The target was dUTPase.

Target sequence: MQRQLDAHIEKEHPRQEGEDRLAKKILALQVELGELANELPEVFKYWSNKKNNYEKALKEYVDCLHFLLSIGLDENIGTLEWEQIEPWKRESIIDQFIDLFDCTVRLKTDITEYVIIWDYFIGLGEMLGFSWEEVEEAYLQKNAENHARQERGY

Starting binder sequence: MSEADVEALKRLRPRLAVPEEKLREVVRVLLSMLDEMEGEDSEAKKIVEALFQIAAFELRNAHKMYMTVEEAIRRGEEELRRRRGGGQ

Folding the sequences together gives this model.
Amino acid sequence: MQRQLDAHIEKEHPRQEGEDRLAKKILALQVELGELANELPEVFKYWSNKKNNYEKALKEYVDCLHFLLSIGLDENIGTLEWEQIEPWKRESIIDQFIDLFDCTVRLKTDITEYVIIWDYFIGLGEMLGFSWEEVEEAYLQKNAENHARQERGY
Amino acid sequence: MSEADVEALKRLRPRLAVPEEKLREVVRVLLSMLDEMEGEDSEAKKIVEALFQIAAFELRNAHKMYMTVEEAIRRGEEELRRRRGGGQ
């Protein structure tokens, strides 16, 4: 299952000379984590009566997944063996998000955080009730739509 | 959990950070080797990839051991705070 996600990762544009693509992708990942949290107002917005939107949250989770996979490609890191991963879950979703953000900050200066961040990221998905099948299907659908747009957009 | 238990775990916690950091060093070495082998289609590269999977698994477990103790300390401190406030 996890190897299928690697096979569907779209090729990136070649790295331009002098470009800090890692920093840009880390920032993009942080943005998508924030967008994911925004779809879960019950978790942290004590001043709001808004309800969680799990359909939109799944889409934002898939966007996070995209940037995590893209970072691994840029850093020449192979696929982690998913069957060996036991996801790590904090006692609260808030702590899970905070730890994920901490991992993203450290990732800029310590690439071994890439190994750690996956336990937290997969753990978050399970805490939100996303099955891997749902995540994989949503990711493949996103890639199919992006590919169709590229073919039509030139 | 007692105050003595919390203090014992606080002494243990930094000791668990040492094996995690050593495993991060191992992972860094293996990733550096894989970077030097970029584009190769060799049995040597497949072996280094397998070693990376082993080291990555162990690093994740070492991190979880540290975090297990960290969470136990946090729960113990919260429990002690409630007992002090709730004891009156």

All structures and binding effects described here were computed, and only experiments could confirm them.

Step 1 made the swaps K22R, Q53N, F57Y and R60K in the binder, and the prediction was essentially unchanged. K60 kept the salt bridge to target D119 and added a hydrogen bond to the Q84 backbone, while N53 preserved the bonds to the target backbone at T79 and E81. Y57 only grazed target Q84, and R22 made no lasting contact. The starting design was retained.

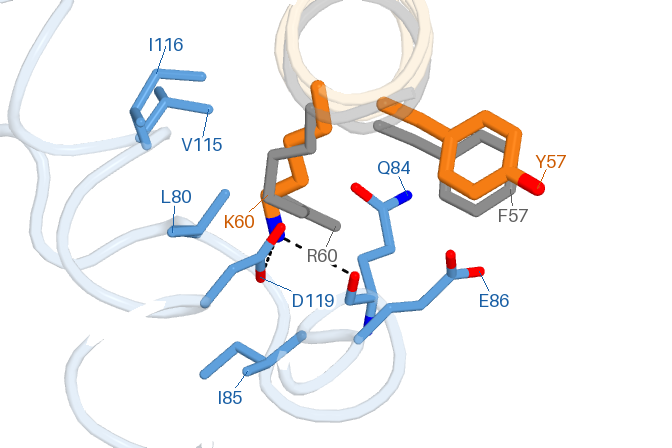
R60K and F57Y near target Q84, V115 and D119, with old side chains in gray, new ones in orange and target residues in blue. Throughout, dashed lines are the polar contacts of just the one model drawn; the text counts only contacts that most of the models share.

Step 2 combined R24N, F52Y, L59A and M67Y, giving what was expected to be a far weaker binder. No reliable complex was modelled, so only the old contacts offered clues. R24 had formed salt bridges with target D110 and E113, which neutral asparagine cannot do. F52 had rested against target I77, L80 and V115, and L59 against V115 and I116, so an added hydroxyl and a shortened side chain may have suited this hydrophobic surface poorly.

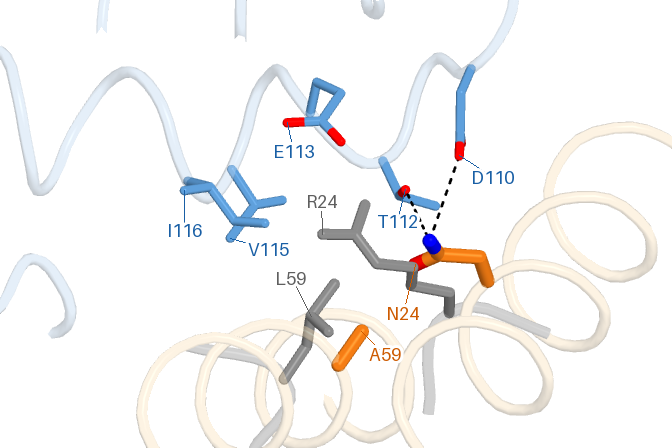
R24N and L59A beside target D110, E113, V115 and I116.

With L31F, Q53L, T68V and R75N, step 3 came out behind in the prediction. L53 touched target L80 but could not reproduce the glutamine's hydrogen bonds to the T79 and E81 backbone. N75 reduced a salt bridge with target E91 to a hydrogen bond. These polar losses apparently outweighed the extra contact of F31 with target I111 and of V68 with target W88.

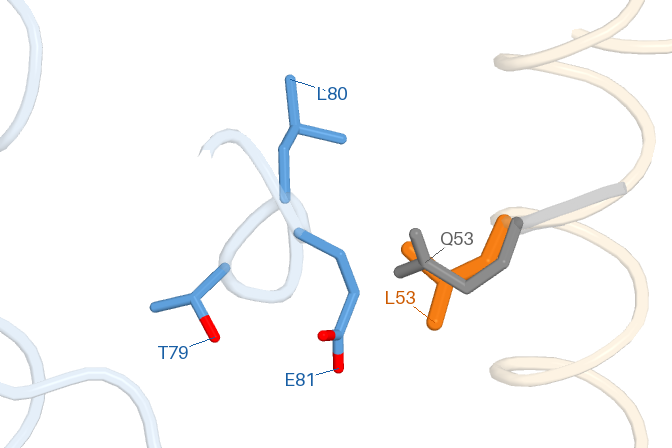
Q53L beside target T79, L80 and E81.

The step 4 variant, carrying R28P, K64R, E71Q and R75N, underperformed in silico. P28 still touched target T112 but lost the salt bridge to D110, and proline may also have strained the binder's first helix. Q71 and N75 made hydrogen bonds in place of salt bridges to target R90 and E91, respectively. R64 kept the pairing with target D119, making it a less likely cause.

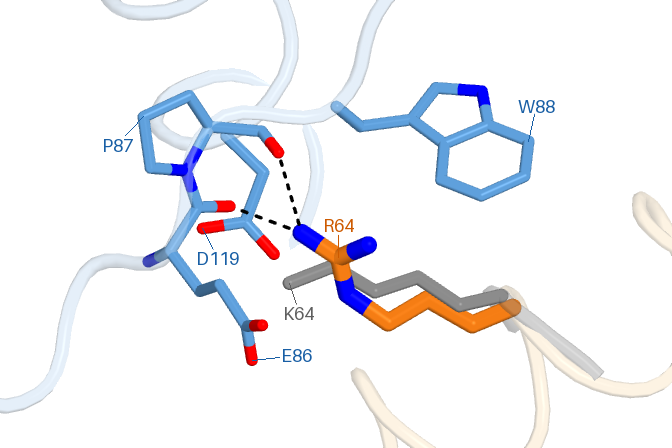
K64R among target E86, P87, W88 and D119.

Step 5 introduced M33I, D35E, A50G and F57K and drew level with the best design so far in the prediction. K57 stayed against target Q84 and gained a salt bridge to E86, while the other new side chains made no persistent contact. Binder L34 and E38 lost their contacts with target N76, perhaps offsetting the gain.

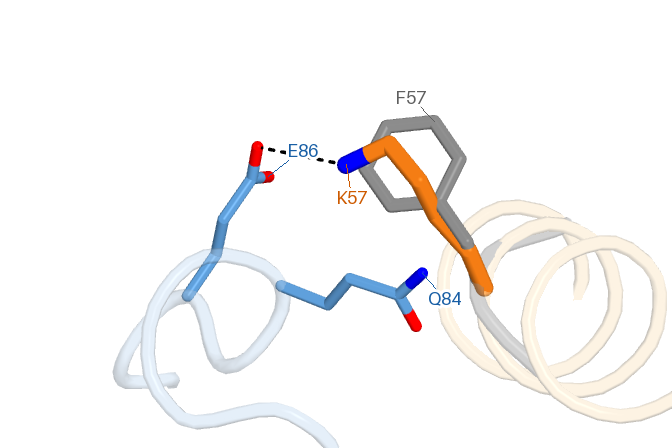
F57K beside target Q84 and E86.

In step 6, K22R, E38R, V69A and E70D left predicted binding about the same. Binder positions 22, 69 and 70 had no steady contact with the target before or after. In the binder's loop, R38 lay against target N76 just as E38 had, despite the reversed charge.

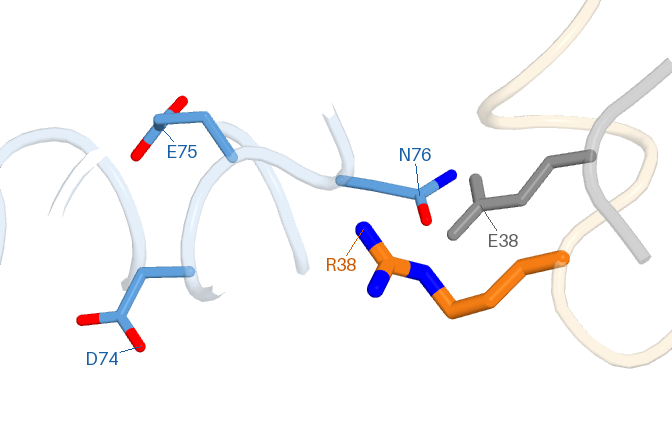
E38R near target D74, E75 and N76.

R24L, R28E, D35E and E38R followed in step 7, and the variant was predicted to bind far more weakly. It yielded no dependable pose. D35E and E38R had appeared in neutral steps, which pointed to the arginines of the first helix. Replacing them removed the partners of target D110 and E113, and E28 would have brought a negative charge toward that acidic patch.

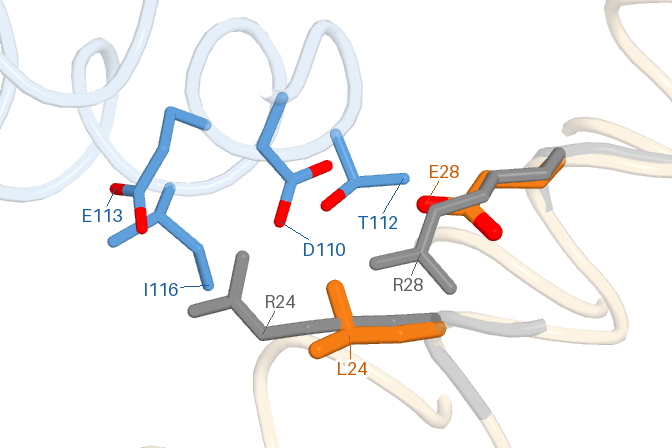
R24L and R28E overlaid on the earlier design's pose, near target D110, T112 and E113.

Step 8 tested L31F, E38S, A56V and R75H, with no clear change in silico. Where L31 had touched target I77, the larger F31 also reached N76, L80 and I111, and V56 added target W82 to its V115 contact. However, S38 left target N76 and H75 lost the salt bridge to E91, so gains and losses may have cancelled.

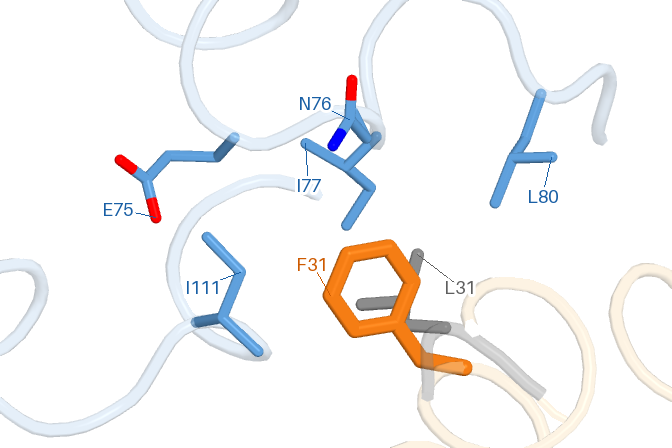
L31F among target N76, I77, L80 and I111.

Step 9, comprising R28Y, D35A, E38F and F52M, fell far behind in the prediction. With no convincing pose, the cause remained uncertain. Tyrosine could not replace the charge that R28 had offered target D110, and flexible methionine may have fitted target I77, L80 and V115 less well than the ring of F52.

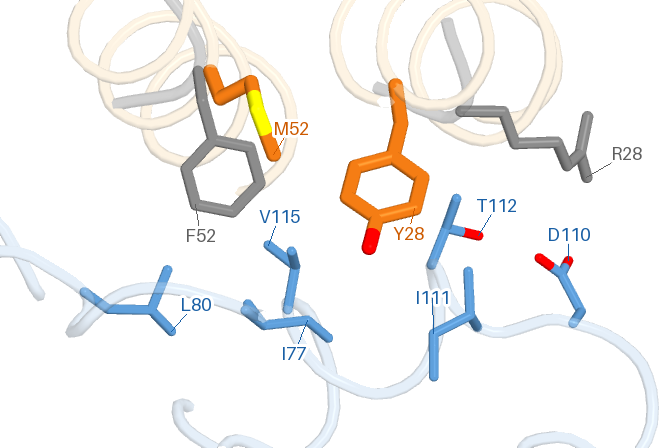
F52M and R28Y superposed on the earlier design's pose, near target I77, L80, D110 and V115.

Step 10 brought together L31F, F57N, R60Q and E70D, and the variant outperformed the starting design in silico. F31 extended the contact with target I77 to E75 and I111. Q60 gave up the salt bridge to target D119 but hydrogen-bonded to Q84 and the V115 backbone, while N57 only brushed Q84 and D70 stayed off the interface. Binder E38 also gained a hydrogen bond to target N76. L31F had appeared earlier without a net gain, and no single swap could be credited. All four were carried forward in the new best design so far.

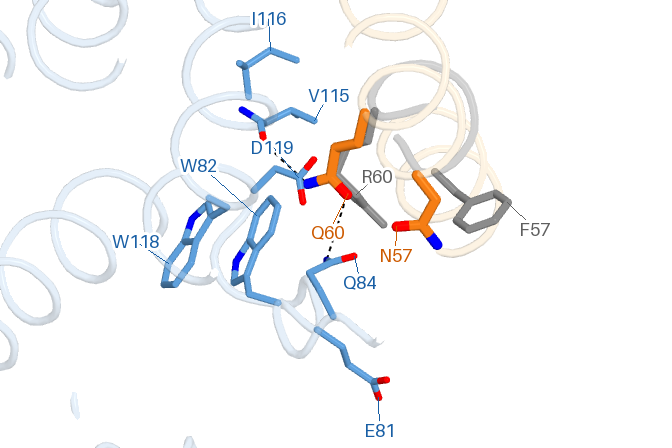
R60Q and F57N near target Q84, V115 and D119.

From that design, step 11 made R28L, F31L, E38D and A56R, and a much weaker binder was expected. L28 touched target T112 and V115 but lacked the salt bridge to D110. R56 paired with target D119 at the expense of alanine's contact with V115, and may have been too large for that spot. D38 lost target N76, and both L31 and F52 lost I77, suggesting a disturbed hydrophobic fit.

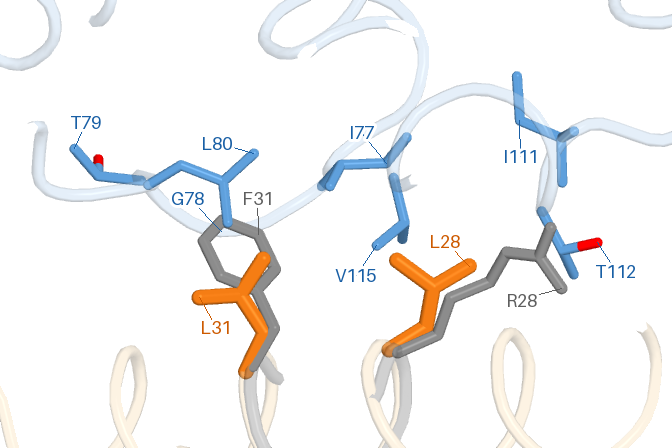
F31L and R28L near target I77, L80 and T112, with the old binder laid onto the new pose.

Step 12 applied D35G, E38A, F52E and K64L, which underperformed heavily in silico. The modelling settled on no trustworthy arrangement. E52 would have placed a charge against hydrophobic target I77 and L80, and L64 could supply neither the lysine's salt bridge to target D119 nor its hydrogen bond to the E86 backbone.

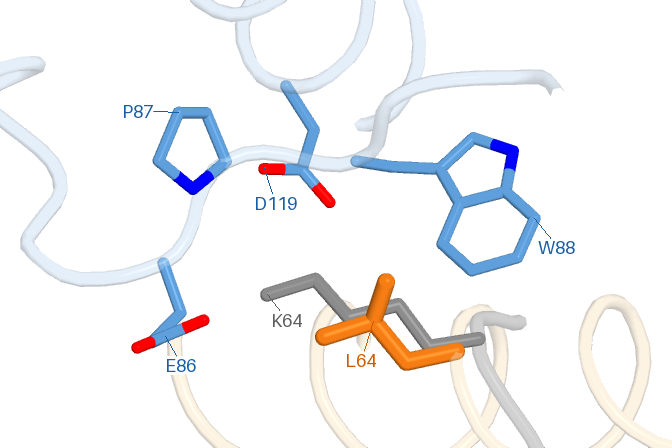
K64L placed on the earlier design's pose, near target E86, W88 and D119.

The swaps of step 13 were R24M, E49R, L59R and H63K, and predicted binding was much weaker. The binder shifted, with M24 only skimming target D110 and R28 losing its salt bridge there. R59 left target V115 and I116 for T112 and E113. K63 lost the histidine's contacts with target I116 and Y120 and sat near the like-charged R106. A new salt bridge from R49 to target E81 evidently did not compensate.

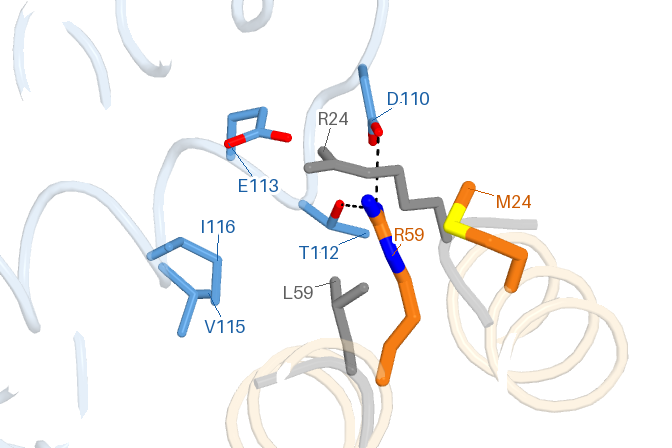
L59R and R24M near target D110, E113, V115 and I116.

For step 14, D5E, R24K, F31L and E71Q gave a prediction on a par with the best design so far. K24 preserved the salt bridges to target D110 and E113, suggesting that positive charge mattered more than arginine itself. Q71 held target R90 through a hydrogen bond instead of a salt bridge, L31 retreated to target I77 alone, and E5 made no contact.

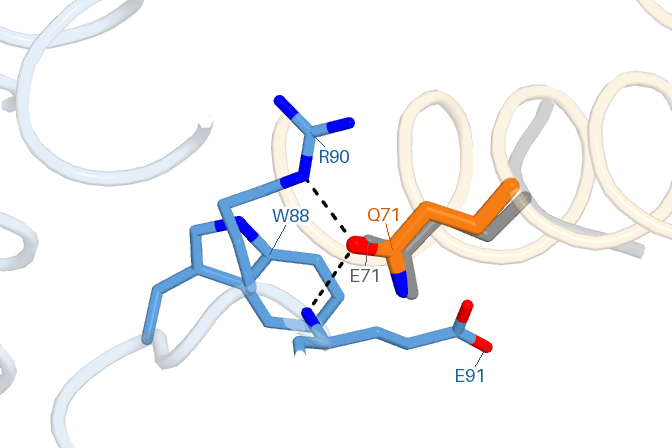
E71Q beside target W88, R90 and E91.

Step 15 tried F31L, Q53N, Q60R and R75N and came out neither ahead nor behind in the prediction. R60 restored the salt bridge to target D119, and N53 kept the bond to the E81 backbone. Against this, L31 lost target E75 and I111, and N75 traded its salt bridge with E91 for a hydrogen bond.

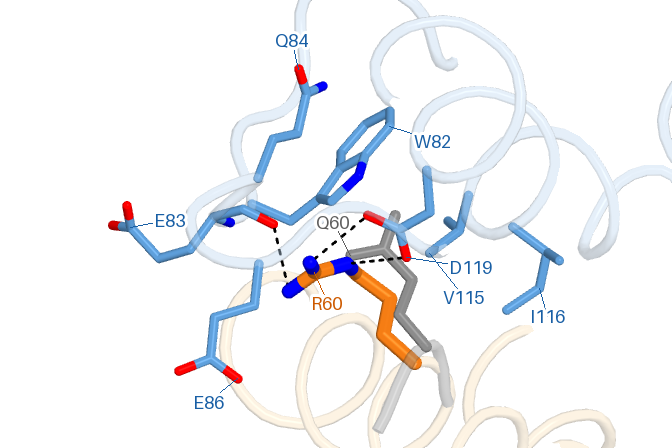
Q60R near target E83, V115 and D119.

In step 16, K22R, E38R, Q60R and N61T produced a variant predicted to bind more tightly. R60 paired with target D119, apparently taking over from binder K64, and hydrogen-bonded to the backbone of target W82 and I85. R38 bonded to the target D74 backbone despite the nearby positive charge of R15. T61 grazed target I85, and R22 stayed off the interface. Since E38R and Q60R had each appeared in a neutral step, the gain probably depended on their context. These swaps were kept.

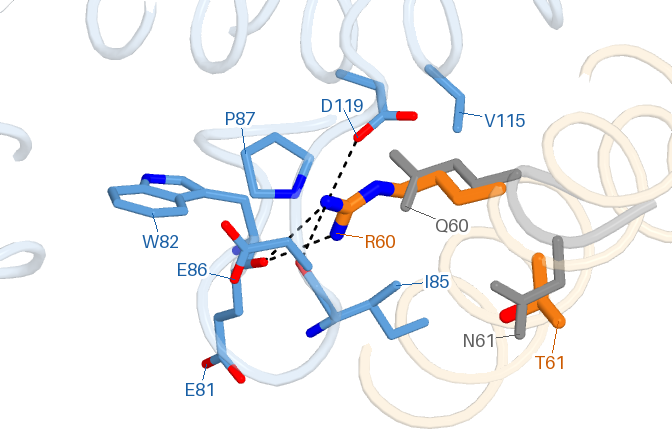
Q60R and N61T near target W82, I85 and D119.

The step 16 design was the best overall and came out far ahead of the start in the prediction, with a confidently modelled interface. It carried K22R, L31F, E38R, F57N, N61T and E70D, with position 60 back at arginine.

Final binder sequence: MSEADVEALKRLRPRLAVPEERLREVVRVLFSMLDEMRGEDSEAKKIVEALFQIAANELRTAHKMYMTVDEAIRRGEEELRRRRGGGQ

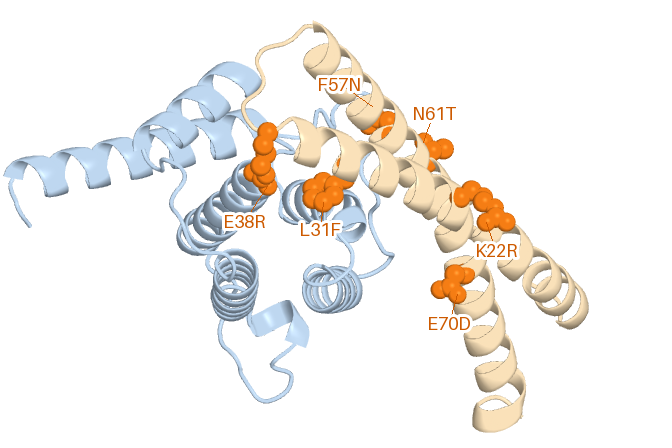
The whole final complex, with the target in pale blue, the binder in pale orange and side chains that differed from the start as orange spheres.

Although no swap was tested alone, the predictions favored positive side chains at binder positions 24 and 28, facing target D110 and E113. They favored hydrophobic residues against target I77, L80, I111, V115 and I116: phenylalanine at 52, phenylalanine or leucine at 31, leucine at 59 and a small side chain at 56. Hydrogen-bond donors at binder 53, 60 and 64 suited the exposed backbone of the target loop from E81 to E86, with a positive charge at 60 or 64 for D119. Binder H63 against target Y120, M67 against W88, and polar residues at 71 and 75 facing R90 and E91 completed the interface, while positions 38 and 57 tolerated varied chemistry. The modelled results argued against removing the positive charge at 24 or 28, replacing F52, losing the hydrogen bonds at 53, or putting charged residues at 56 or 59 against the target's hydrophobic surface.